Biochemist: A glutamate on one of the target's helices lies against two binder phenylalanines and a lysine. The target is a bacterial tautomerase family protein, with this sequence: MPFVNIYLPANFTAEVKKEISLSVHHSLMENFGIPENDYFQVIHAMDLEHLIFPERYLDIPHTADLIYIHITCGTGRTMEMKKELYASIAQKINERTKISTNDVIIILNEISWENWSFGEGIAQRVS

The starting design is an 87-residue minibinder: NMSREEIERSFRTLEELVDSDDYDDMTEYVNIVNALLFDAVREGDVETLEKALEFARKYMKKNGASEEFFEEFREKWLRRLREKLAQ

Structural biologist: Every structure and binding outcome here is a computed prediction, not a measurement.

Biochemist: Explain what the binder change Thr27Gln does to binding.

Structural biologist: It enhances predicted binding. Thr27, on helix 2, simply rests against target Arg77. Glutamine hydrogen-bonds to that arginine and to the backbone of target Thr75, probably thanks to its longer reach. This candidate becomes the working design.

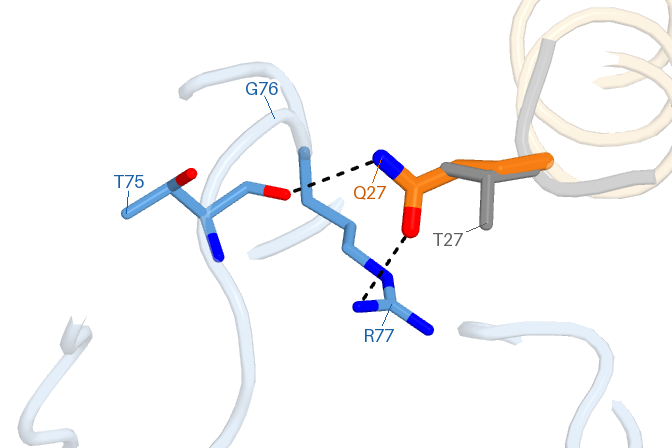
Thr27Gln beside target Thr75, Gly76 and Arg77, with the old side chain gray, the new one orange and target residues blue. These views use one predicted model apiece and draw its polar contacts as dashes; the description keeps to bonds found in a majority of the models.

Biochemist: Any benefit from Arg9Glu, Gln27Ile and Phe73Tyr together?

Structural biologist: None; they are a predicted liability. Isoleucine lies against target Gly76 and Arg77 but cannot make glutamine's hydrogen bonds, a plausible cost. Binder Arg42 also loses its salt bridge to target Glu80. Binder position 9 has no steady partner either way, and 73 still meets target Glu30.

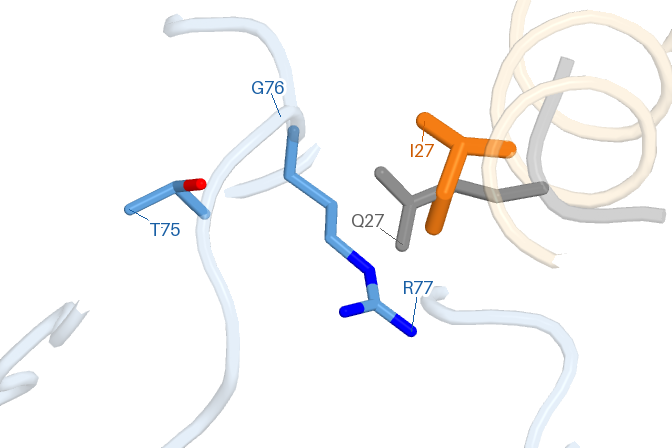
Gln27Ile beside target Thr75, Gly76 and Arg77.

Biochemist: What does Met60Asn do to affinity?

Structural biologist: It lowers predicted affinity. In the working design, Met60 on helix 3 leans on target Glu30. The shorter, polar asparagine loses that contact, and binder Tyr59 loses its hydrogen bond to the same glutamate's backbone.

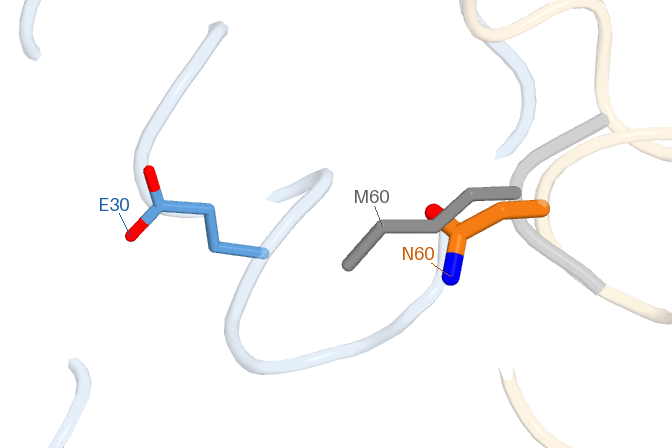
Met60Asn beside target Glu30.

Biochemist: With Tyr23Phe, Phe73Tyr and Arg80His, would the binder hold on more firmly?

Structural biologist: No, less firmly, as modelled. Phe23 keeps target Arg125 and adds Trp113, while Tyr73 stays against target Glu30. On helix 4, the shorter, mostly neutral His80 only grazes target Glu84, where arginine forms a salt bridge. That may matter, but no change is isolated.

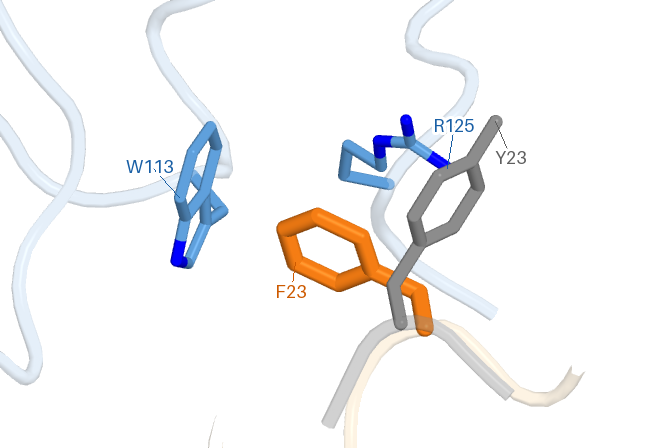
Tyr23Phe beside target Trp113 and Arg125.

Biochemist: Are Tyr23His, Phe69Val and Lys76His deleterious together?

Structural biologist: Yes, severely so in the prediction. His23 still meets target Arg125, so helix 4 is the likelier cause. The small Val69 loses target Met29, and His76 trades lysine's salt bridges with target Glu30 and Glu84 for a hydrogen bond to the latter. Binder Glu72 gains salt bridges to target Lys92 and Arg96 but nears the like-charged Glu30.

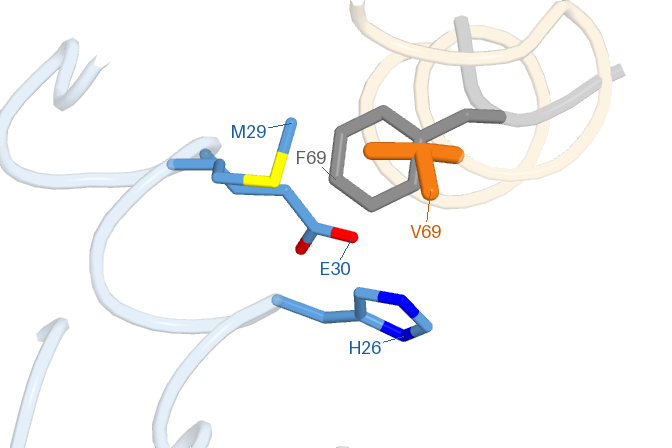
Phe69Val beside target His26, Met29 and Glu30.

Biochemist: Is Tyr23Glu an improvement or a regression?

Structural biologist: Neither; predicted binding is on par. Binder Glu23 and Asp24 both gain salt bridges to target Arg125, which tyrosine merely lies against. Charge pairing perhaps just compensates for the lost ring. The working design keeps tyrosine.

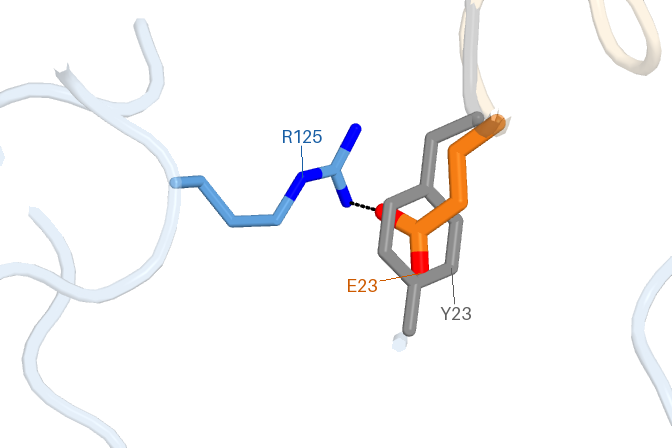
Tyr23Glu beside target Arg125.

Biochemist: Explain what Phe38Leu, Ala65Ile and Arg80Gln do.

Structural biologist: They greatly impair predicted binding. Phe38 on helix 2 spans target Glu80, Met81 and Glu84, whereas leucine reaches only the last. Neutral Gln80 loses the salt bridge to target Glu84, and binder Arg42 loses its own to target Glu80. Ile65, in a loop, settles against target Met29. The blame could be shared.

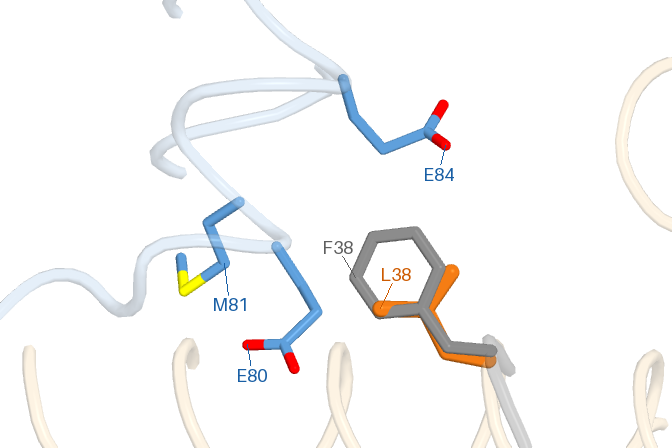
Phe38Leu beside target Glu80, Met81 and Glu84.

Biochemist: Any benefit from Ala65Arg alone?

Structural biologist: None; it is a large predicted liability. Alanine just brushes target Met29 and Glu36. With arginine the binder cannot be placed reliably, so contacts offer no explanation. Perhaps a long, charged side chain doesn't fit there.

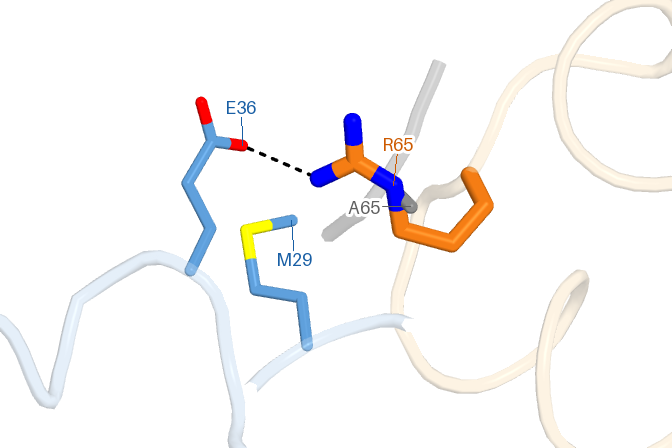
Ala65Arg beside target Met29 and Glu36.

Biochemist: What do Val30Thr, Arg42Gln and Trp77Met do to affinity?

Structural biologist: They lower computed affinity. Valine sits against target Gly33, which the more polar threonine scarcely reaches. Gln42 gives up the salt bridge to target Glu80. Target Glu84 loses both its faint contact with binder Trp77 and its bridge to binder Lys76. Weaker charge pairing is a reasonable suspect.

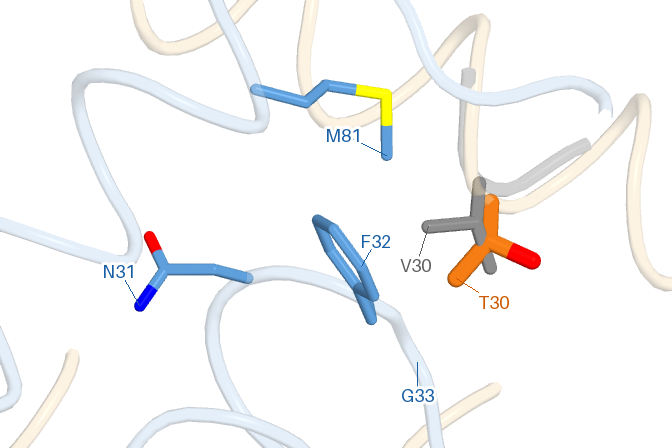
Val30Thr beside target Asn31, Phe32, Gly33 and Met81.

Biochemist: Would Arg80Tyr give a firmer hold?

Structural biologist: No, the expected hold is about the same. Tyrosine replaces the salt bridge to target Glu84 with a hydrogen bond and close packing, apparently a fair exchange. Arginine stays.

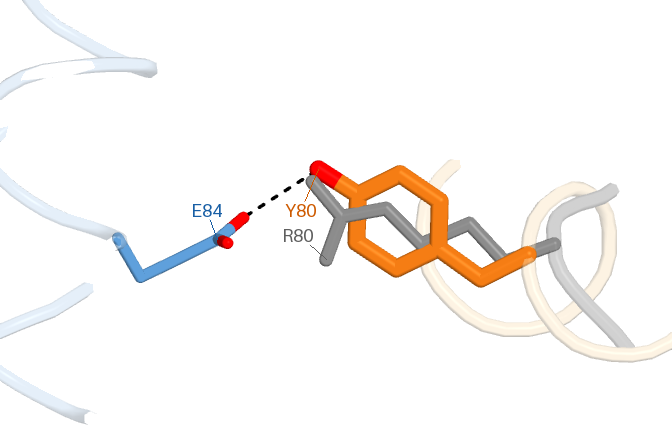
Arg80Tyr beside target Glu84.

Biochemist: Is the candidate with Tyr23Glu, Asn34Met and Tyr59His an improvement or a regression?

Structural biologist: A predicted improvement, and it becomes the working design. Glu23 stays against target Arg125, which gains a salt bridge from binder Asp24. Met34, like asparagine, touches target Met81, but offers a better hydrophobic match. His59 hydrogen-bonds to the target backbone at Gly33 instead of Glu30. Binder Val30 gains target Phe32, though binder Met60 loses its contact and Asn63 its bond to target Gly33. Since Tyr23Glu alone is neutral, the other changes probably contribute, but I can't separate them.

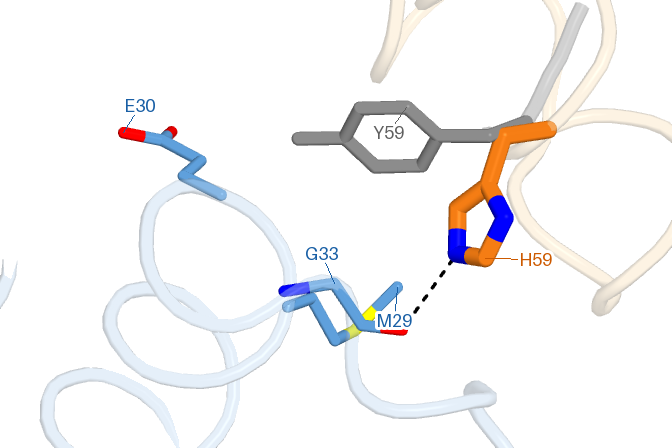
Tyr59His beside target Met29, Glu30 and Gly33.

Biochemist: Explain what Ala65Gly, Phe69Ile and Lys76Asn do.

Structural biologist: They sharply impair modelled binding. Gly65 loses a light touch on target Met29, and Ile69 exchanges target Glu30 for Glu36. Asn76 hydrogen-bonds to target Glu30 but lacks the charge for lysine's salt bridges. The binder shifts, losing contact with target Arg125 and the bond to Thr75.

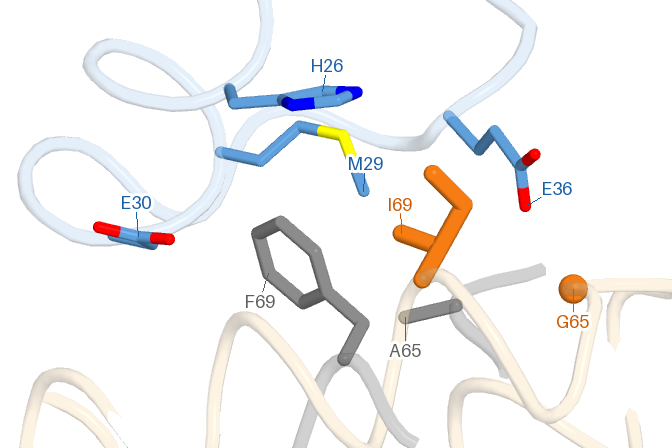
Phe69Ile and Ala65Gly beside target His26, Met29, Glu30 and Glu36.

Biochemist: Any benefit from Asn31Val, Phe38Tyr and Phe69Leu?

Structural biologist: None; the set is a computed liability. Valine cannot keep asparagine's hydrogen bond to the backbone of target Gly76. Tyr38 gains hydrogen bonds to target Glu84 and the Glu80 backbone but leaves Met81. Leu69 retains phenylalanine's partners, yet binder Lys76 loses its bridge to target Glu30. Any of these losses could contribute.

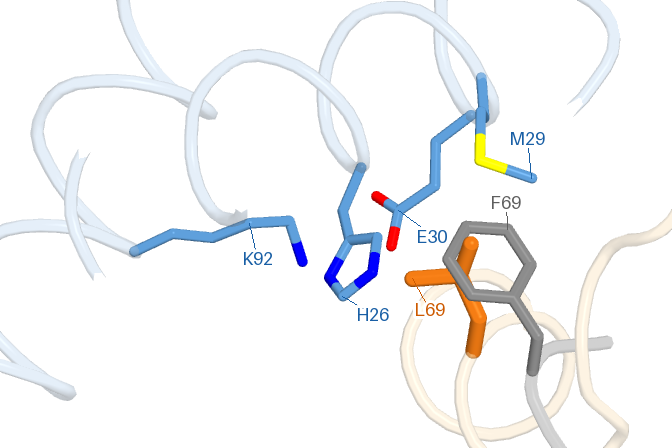
Phe69Leu beside target His26, Met29, Glu30 and Lys92.

Biochemist: What do Met34Arg, Phe38Tyr and Phe69Asp do to affinity?

Structural biologist: Predicted affinity falls steeply. Arg34 adds hydrogen bonds to target Asn31 and the Glu30 backbone, but Tyr38 again leaves target Met81. Asp69 loses the ring's contacts with target His26, Met29 and Glu30; a short carboxylate probably suits neither the methionine nor the acid.

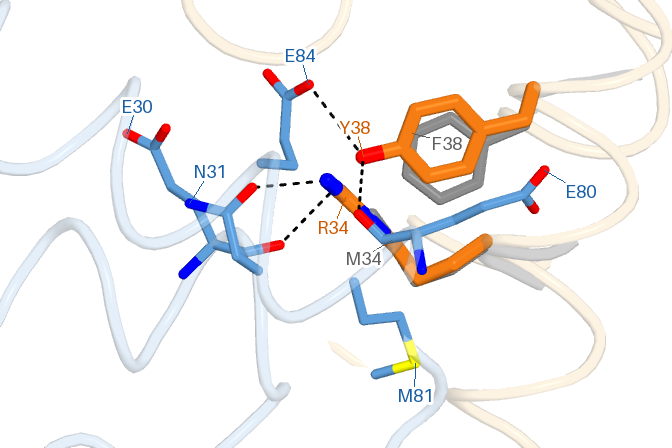
Phe38Tyr and Met34Arg beside target Glu30, Asn31, Glu80, Met81 and Glu84.

Biochemist: Is Arg80Lys deleterious?

Structural biologist: No, it is predicted to be neutral. Lysine, also long and positive, preserves the salt bridge to target Glu84. The working design keeps arginine.

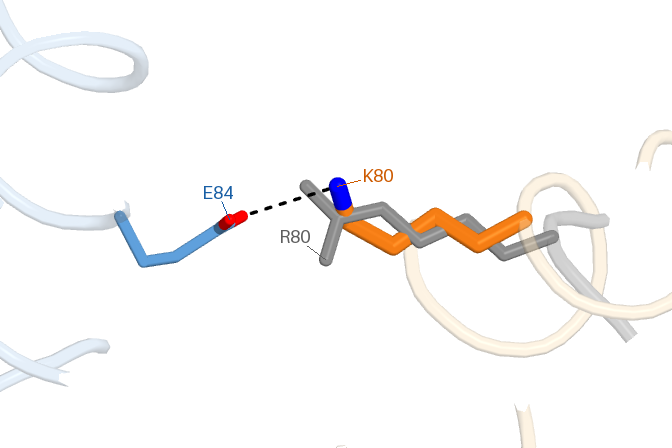
Arg80Lys beside target Glu84.

Biochemist: Would Lys76Ser make the binder hold more firmly?

Structural biologist: No, far less firmly, by prediction. Lysine bridges target Glu30 and Glu84, while serine hardly reaches the former. The binder shifts, and its Gln27 loses target Thr75 and Arg77. As the only change, this suggests that the lysine positions the whole binder by tying it to two target helices.

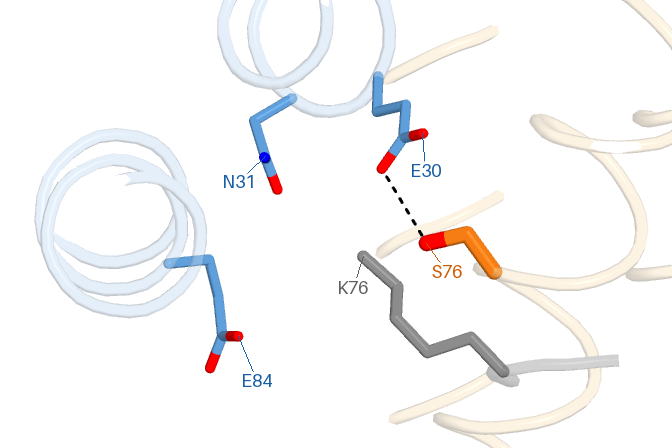
Lys76Ser beside target Glu30, Asn31 and Glu84.

Biochemist: Which candidate is best overall?

Structural biologist: The one carrying Tyr23Glu, Thr27Gln, Asn34Met and Tyr59His, predicted to bind far better than the start: NMSREEIERSFRTLEELVDSDDEDDMQEYVNIVMALLFDAVREGDVETLEKALEFARKHMKKNGASEEFFEEFREKWLRRLREKLAQ

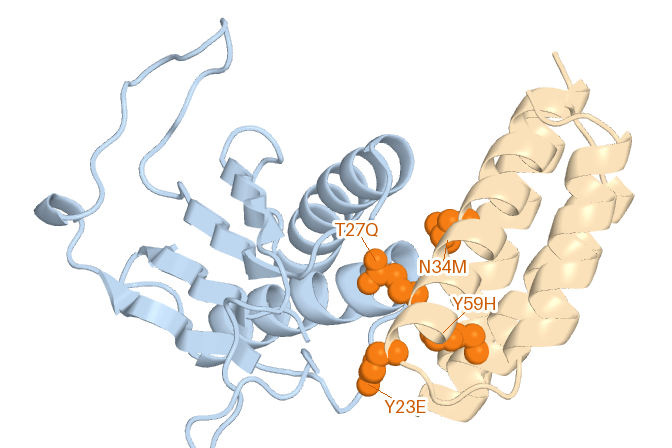
The whole final complex, with the target pale blue, the binder pale orange and side chains that differ from the start as orange spheres.

Biochemist: So what does this target want from a binder?

Structural biologist: The predictions favor long, positive side chains facing its glutamates, most clearly binder Lys76 between target Glu30 and Glu84, and probably binder Arg42 at target Glu80. Binder position 80 accepts arginine, lysine or tyrosine, all of which engage target Glu84. The target loop from Thr75 to Arg77 suits hydrogen-bonding amides: binder Gln27 and, less certainly, Asn31.

They also favor hydrophobic packing, with binder Phe69 against target His26 and Met29, binder Met34 and Phe38 on target Met81, and binder Val30 alongside His59 at target Gly33, though that evidence comes from combined changes. Binder position 23 takes tyrosine or glutamate. Avoid arginine at binder position 65, asparagine at 60 and short, uncharged residues at 76, and be wary of shrinking the rings at 38 and 69.